A nanobody and its variants against a Flavobacteriales glutaredoxin family protein

The starting design is a 118-residue nanobody modelled against the strands of a glutaredoxin family protein from Flavobacteriales, with its CDR3 loop reaching a neighbouring helix.

Target sequence: MKPLIEKLLLEDATIHKVKYDKEWFYNLDDIAFYLKEDLSEVDFIHLPMLIFDEEEIVKCSTFEEIQRGRKEAK

Starting nanobody: EVQLVESGGGLVQPGGSLTLSCAASGSISSIVQMAWYRQAPGKKRELVAGILRNGMTYYMDSVKGRFTISRDNAKNSVYLQMNSLRAEDTAVYYCAAVTGGLVLKVYWGQGTLVTVSS

Structure prediction before any mutation:
Amino acid sequence: MKPLIEKLLLEDATIHKVKYDKEWFYNLDDIAFYLKEDLSEVDFIHLPMLIFDEEEIVKCSTFEEIQRGRKEAK
Amino acid sequence: EVQLVESGGGLVQPGGSLTLSCAASGSISSIVQMAWYRQAPGKKRELVAGILRNGMTYYMDSVKGRFTISRDNAKNSVYLQMNSLRAEDTAVYYCAAVTGGLVLKVYWGQGTLVTVSS
């Protein structure tokens, strides 16, 4: 399993993210592409997000939920 | 921990209007988003509209301009005003609530049927 470090996600411009309710939420499709992993077990919410200056409604999750879902997928 | 009760579904003619209601109870202080989904027979459940804790609303393109989501915090309720209804809006409509905190969890209501038919 590829190690995941939140600071690197925050610094990576290819991973779209938004701060909501005092937490960072990451676009799950971007994380799945970054990791080359299936994230179907990760719990998520839908959030509006600017992607190439267009507002899209995307599936998002927090760093903790992504890590939990990755571990449970095993 | 969160219970959701939907109401307001029914039979309506094309061009008509309905208001769906969803009352939340239980551990409601942890809810970060409420949303409406719908599922037509033989199709996947799809997002319709949502309202975030901060009051921001969003809509899928197929309903934008016709549907309005709103919230009454005193009643812990969310509403979906559906106007200019079309046959393709026929579906079971589900209320969903997402709780934040240590884990994200989605709670679902049991659904309310909306039928748009001549």

Numbering is sequential along each chain and follows no antibody scheme. Binder Val32, Leu52 and Arg53 gather around target Tyr20, while binder Gln33, Tyr37 and Leu47 meet target His46. In CDR3, Val98 and Leu104 rest on target Ile45. Every structure here, and every gain, loss or tie, is a computational estimate rather than a measurement.

Problem: Binder Asn54 in CDR2 grazes target Tyr20, and binder Val98 lies against target Ile45. Is the Asn54Ser, Val98Leu candidate predicted to out-bind the starting design?

Solution: No, it falls short, and cannot be placed reliably on the target. Leucine may crowd the strand, but either mutation could be responsible.

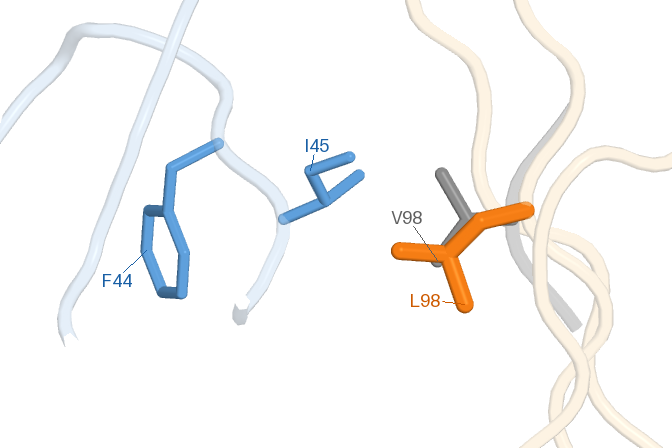
Val98Leu beside target Phe44 and Ile45, with the old side chain gray, the new one orange and target residues blue. Each close-up shows one of several predicted models, with close polar atoms joined by dashes; the description keeps to bonds found in a majority of the models.

Problem: Binder Tyr58 in CDR2 leans on target Ile57, a strand residue. Is the Tyr58Ser candidate expected to be a stronger binder?

Solution: No, it is predicted to be weaker, and its position is uncertain. Serine may be too short to keep the contact.

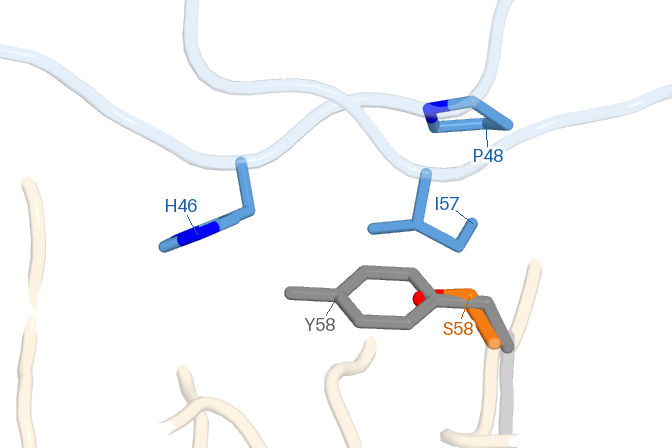
Tyr58Ser beside target His46, Pro48 and Ile57.

Problem: Binder Arg53 in CDR2 forms a salt bridge with target Asp21 and a backbone hydrogen bond to target Tyr20. Does Arg53Ser, together with Tyr58Phe beside target Ile57, favour or disfavour modelled binding?

Solution: Neither, it seems. Ser53 keeps the backbone bond and trades the salt bridge for another hydrogen bond to target Tyr20, while Phe58 touches target His46, Pro48 and Ile57. Gains and losses may cancel.

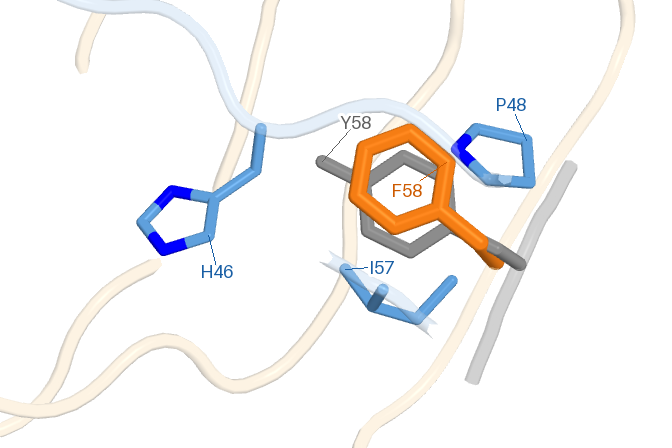
Tyr58Phe beside target His46, Pro48 and Ile57.

Problem: Tyr58Lys replaces the binder's ring at target Ile57 with a flexible, charged chain. Is the target predicted to be bound less tightly?

Solution: Yes, less tightly, and no dependable arrangement emerges. A charge probably suits this hydrophobic spot poorly. The starting design remains the running best.

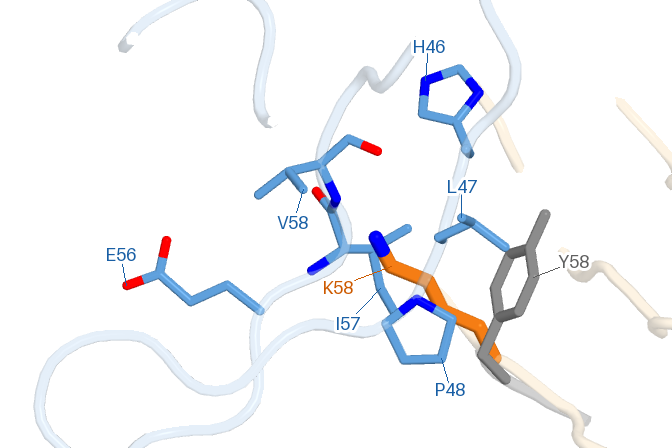
Tyr58Lys overlaid on the earlier pose, near target His46, Pro48, Glu56 and Ile57.

Problem: Binder Val103 in CDR3 touches Arg68 on the target helix. Does the Val103Leu candidate lose or gain predicted affinity?

Solution: It gains a great deal and becomes the running best. Leu103 spans target Glu64, Glu65 and Arg68, probably because its extra reach covers the hydrocarbon stems of these charged residues. Elsewhere, binder Val32, Gln33 and Met56 pick up contacts with target Asp21, Ile45 and Pro48, respectively.

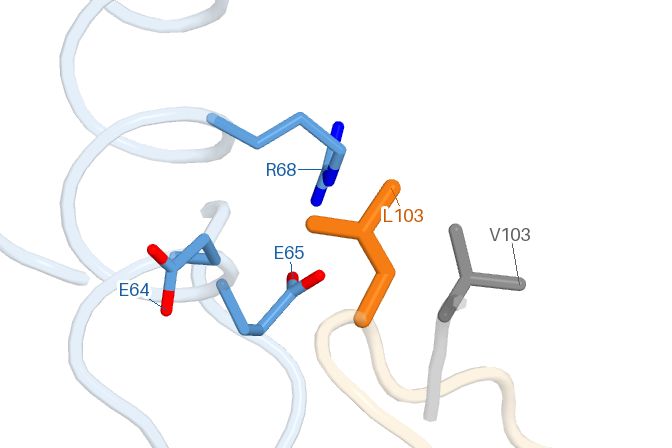
Val103Leu beside target Glu64, Glu65 and Arg68.

Problem: Binder Val32 in CDR1 and Arg53 both make backbone hydrogen bonds to target Tyr20 and touch target Asp21, the arginine's salt-bridge partner. What do Val32Trp and Arg53Leu together do to computed affinity?

Solution: They lower it sharply, leaving no convincing fit. Tryptophan may be too bulky, and leucine cannot form the salt bridge, but their effects are not separated.

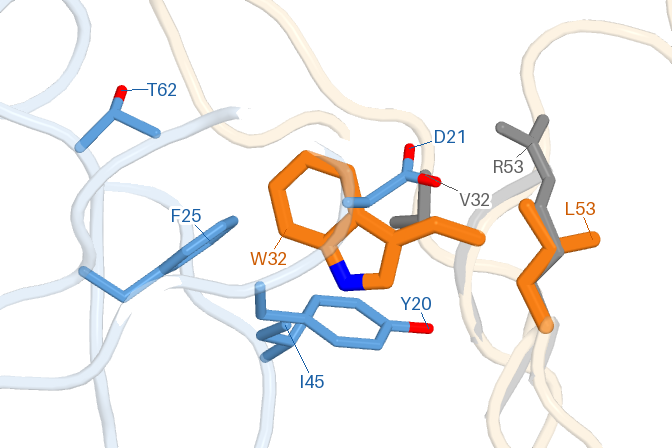
Val32Trp and Arg53Leu overlaid on the earlier pose, near target Tyr20, Asp21 and Phe25.

Problem: Binder Tyr58 now touches target His46 and Ile57. Can the Tyr58Asn candidate out-bind the running best in the model?

Solution: Yes, it can, and Asn58 is carried forward. It touches only target Ile57. Binder Tyr37 gains contact with target Phe44, and binder Leu104 gains target Ile45 while losing a backbone hydrogen bond to target Glu65. The interface may settle differently, though these contacts do not clearly explain the improvement.

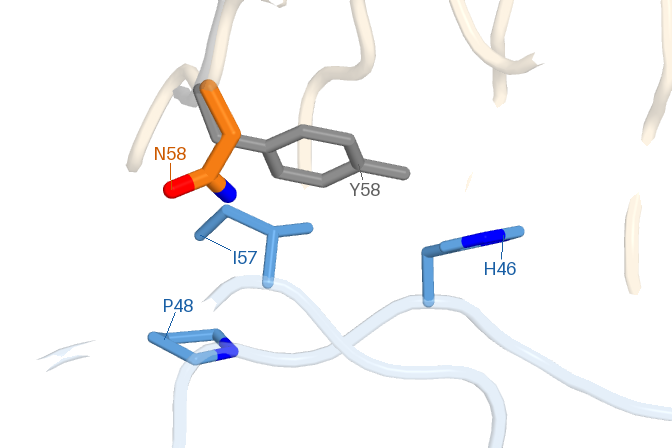
Tyr58Asn beside target His46, Pro48 and Ile57.

Problem: In CDR3, Leu102 touches target Glu64 and makes a backbone hydrogen bond to target Thr62. Binder Leu104 nestles among target Phe25, Asp43, Phe44, Ile45, Ser61, Thr62 and Glu65. Is the Leu102Glu, Leu104Pro candidate predicted to be a stronger binder?

Solution: No, it is modelled as far weaker, without a reliable placement. Glutamate may repel target Glu64, and proline may distort the loop.

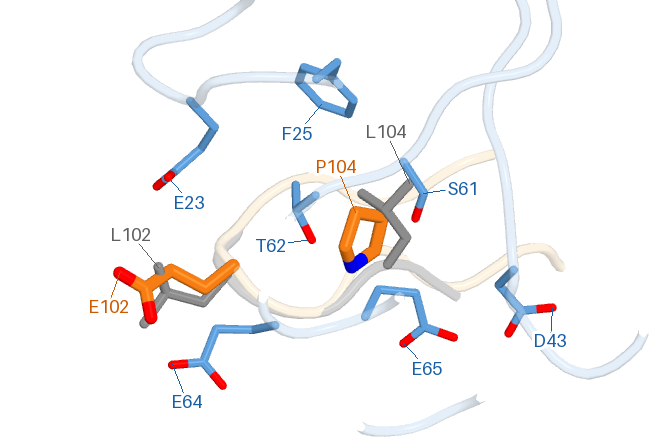
Leu102Glu and Leu104Pro overlaid on the earlier pose, near target Phe25, Thr62, Glu64 and Glu65.

Problem: Binder Leu103 lies across target Glu64, Glu65 and Arg68. Does Leu103Pro favour or disfavour predicted binding?

Solution: It strongly disfavours it, and the complex becomes uncertain. Proline probably lacks the reach to cover the helix, and it also restricts the backbone.

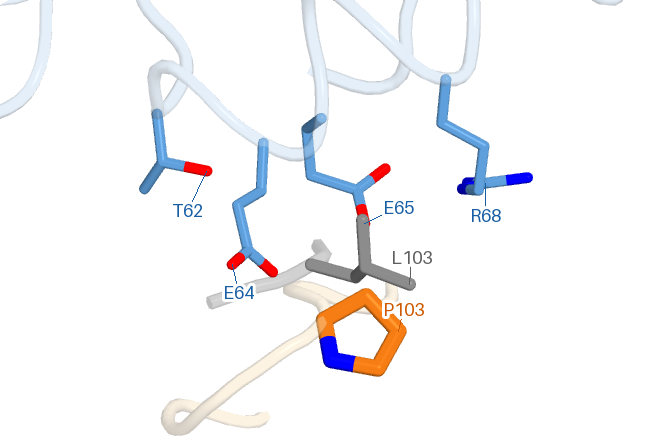
Leu103Pro beside target Thr62, Glu64, Glu65 and Arg68.

Problem: Leu104Asn swaps the binder's leucine beside target Phe25, Phe44 and Ile45 for a polar residue of similar size. Is the target expected to be bound less tightly?

Solution: Yes, much less tightly, with no trustworthy fit. This patch appears to need hydrophobic character as well as bulk.

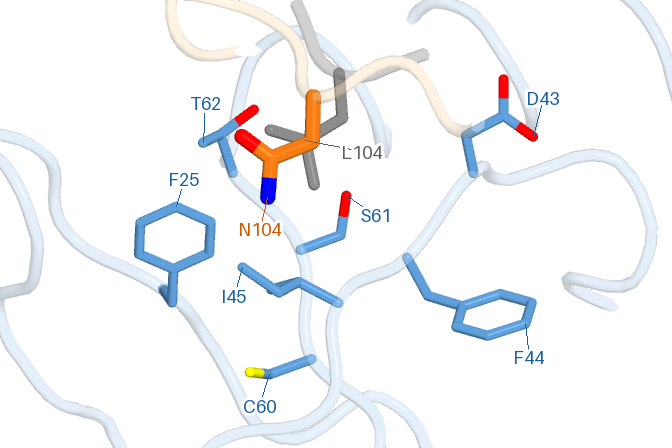
Leu104Asn overlaid on the earlier pose, near target Phe25, Phe44 and Ile45.

Problem: Binder Leu104 still occupies that patch in the running best. What does Leu104Pro alone do to predicted affinity?

Solution: It lowers it greatly, again leaving the placement unresolved. Proline therefore does harm without Leu102Glu, plausibly through lost packing or a bent loop. The glutamate's own effect remains unknown.

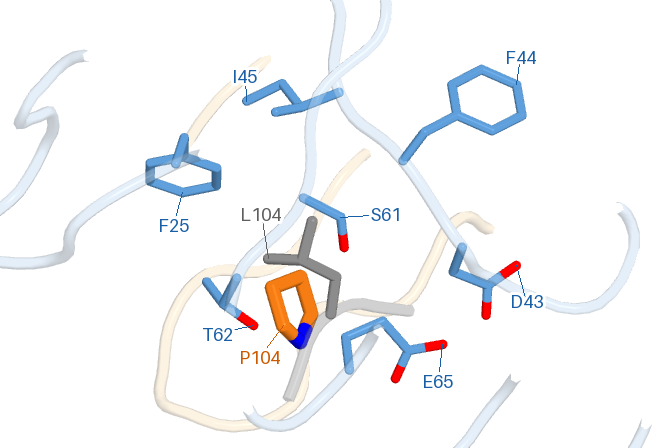
Leu104Pro overlaid on the earlier pose, near target Phe25, Phe44, Ile45 and Glu65.

Problem: Leu103Lys puts a positive charge where the binder's leucine meets target Glu64, Glu65 and Arg68. Is this candidate predicted to out-bind the running best?

Solution: No, it falls far short. Lys103 touches only target Arg68, and the like charges probably repel. Binder Leu102 also loses its hold on target Thr62 and Glu64, and binder Leu104 leaves target Ile45.

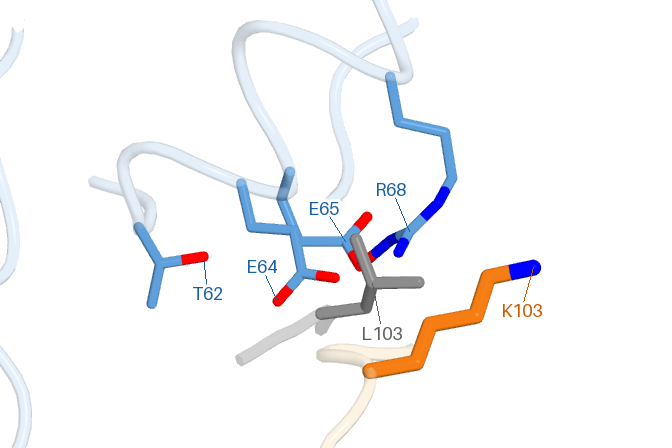
Leu103Lys beside target Thr62, Glu64, Glu65 and Arg68.

Problem: Binder Val32 rests on target Tyr20 and makes a backbone hydrogen bond to it, while Val106 in CDR3 touches target Asp43. Is the Val32Leu, Val106Ile candidate a stronger binder in the model?

Solution: Yes, it is predicted to be stronger, and both mutations join the running best. Leu32 keeps the backbone bond and lies against target Asp21. Ile106 adds a backbone hydrogen bond to target Asp43 and reaches target Phe44, although binder Leu102 releases target Thr62 and Glu64. Slightly larger side chains may fill these sites better, but neither earns the credit alone.

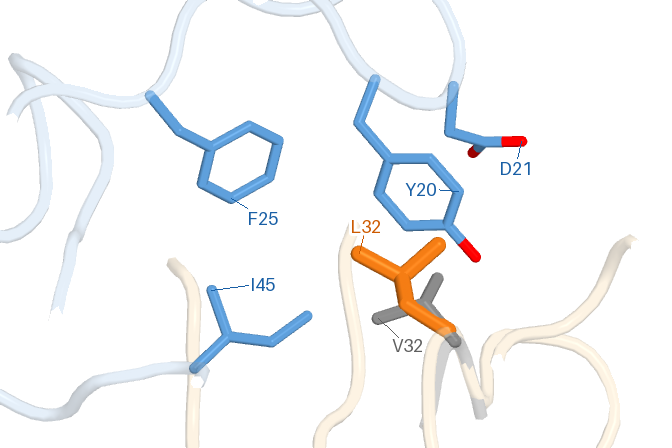
Val32Leu beside target Tyr20, Asp21, Phe25 and Ile45.

Problem: Binder Tyr59 in CDR2 has no lasting contact with the target. Does Tyr59Phe favour or disfavour computed binding?

Solution: Neither, it seems, so tyrosine stays. Phe59 makes no steady contact either, suggesting that the hydroxyl matters little to the interface.

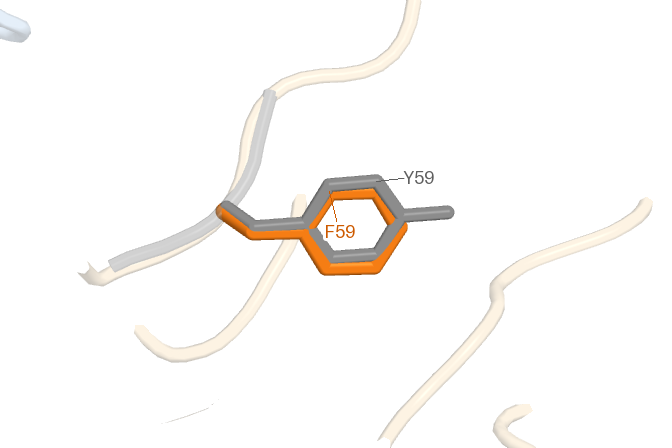
Tyr59Phe, with no target residue close enough to be drawn.

Problem: Binder Leu103 now rests on target Glu64 and Arg68. Is the target predicted to be bound less tightly after Leu103Tyr?

Solution: No, about equally tightly, and leucine is kept. Tyr103 touches the same residues, so a ring apparently covers this helix surface about as well.

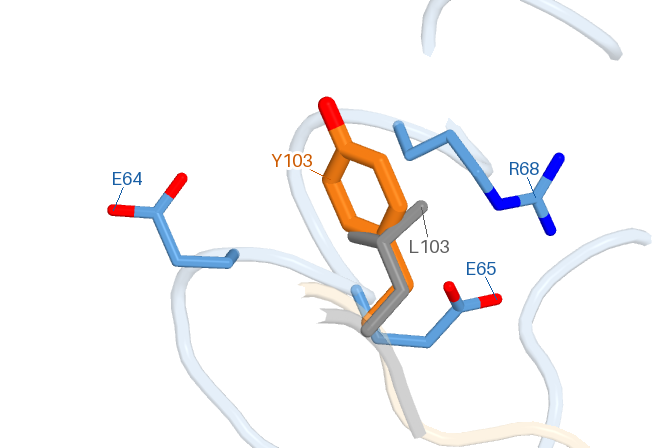
Leu103Tyr beside target Glu64, Glu65 and Arg68.

Problem: Binder Leu32 touches target Asp21 and has its backbone bond to target Tyr20, while Gly101 in CDR3 just brushes target Glu23. What do Leu32Val and Gly101His do to predicted affinity?

Solution: They lower it sharply. Val32 keeps the backbone bond and settles back onto target Tyr20. His101 hydrogen-bonds to target Glu23, but binder Ile106 loses its backbone bond to target Asp43. Since valine was tolerated earlier, replacing the flexible glycine may be straining CDR3, though this candidate does not isolate that effect.

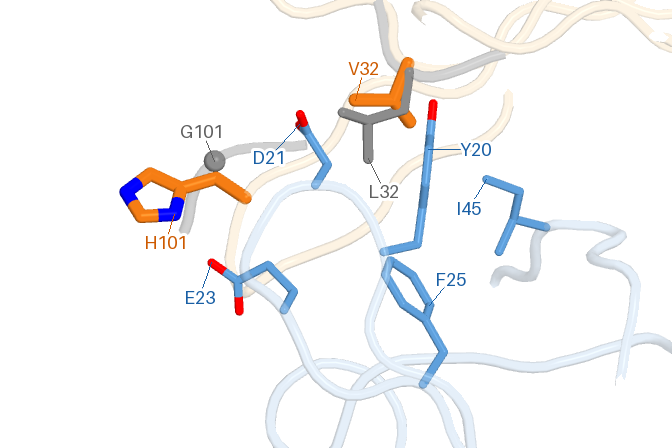
Leu32Val and Gly101His beside target Tyr20, Asp21 and Glu23.

The best design overall carries Val32Leu, Tyr58Asn, Val103Leu and Val106Ile. It is predicted to bind far better than the start, with a confidently modelled interface.

Final nanobody: EVQLVESGGGLVQPGGSLTLSCAASGSISSILQMAWYRQAPGKKRELVAGILRNGMTNYMDSVKGRFTISRDNAKNSVYLQMNSLRAEDTAVYYCAAVTGGLLLKIYWGQGTLVTVSS

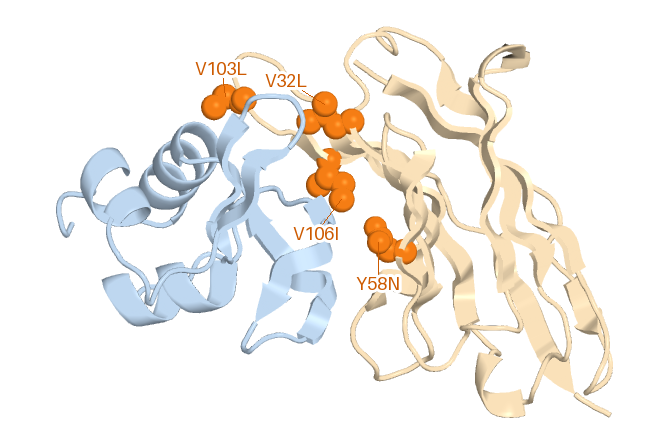
The whole final complex, with the target pale blue, the binder pale orange and side chains that differ from the start as orange spheres.

Against this target, the predictions favour a hydrophobic CDR3, with leucine at 104 against target Phe25, Phe44 and Ile45, and leucine or tyrosine at 103 across the target helix. Binder Leu32 and Ile106 are favoured as a pair. At binder position 58, asparagine does better than tyrosine, while serine and lysine, tried in the starting design, do worse.

Around these, binder Gln33 and Tyr37 hydrogen-bond to target His46, and binder Arg53 and Lys105 form salt bridges with target Asp21 and Asp43, although serine can replace Arg53 alongside Tyr58Phe. The predictions argue against proline at binder position 103 or 104, lysine at 103 and asparagine at 104. Less certainly, because each came with a second mutation, they also discourage tryptophan at 32 and histidine at 101.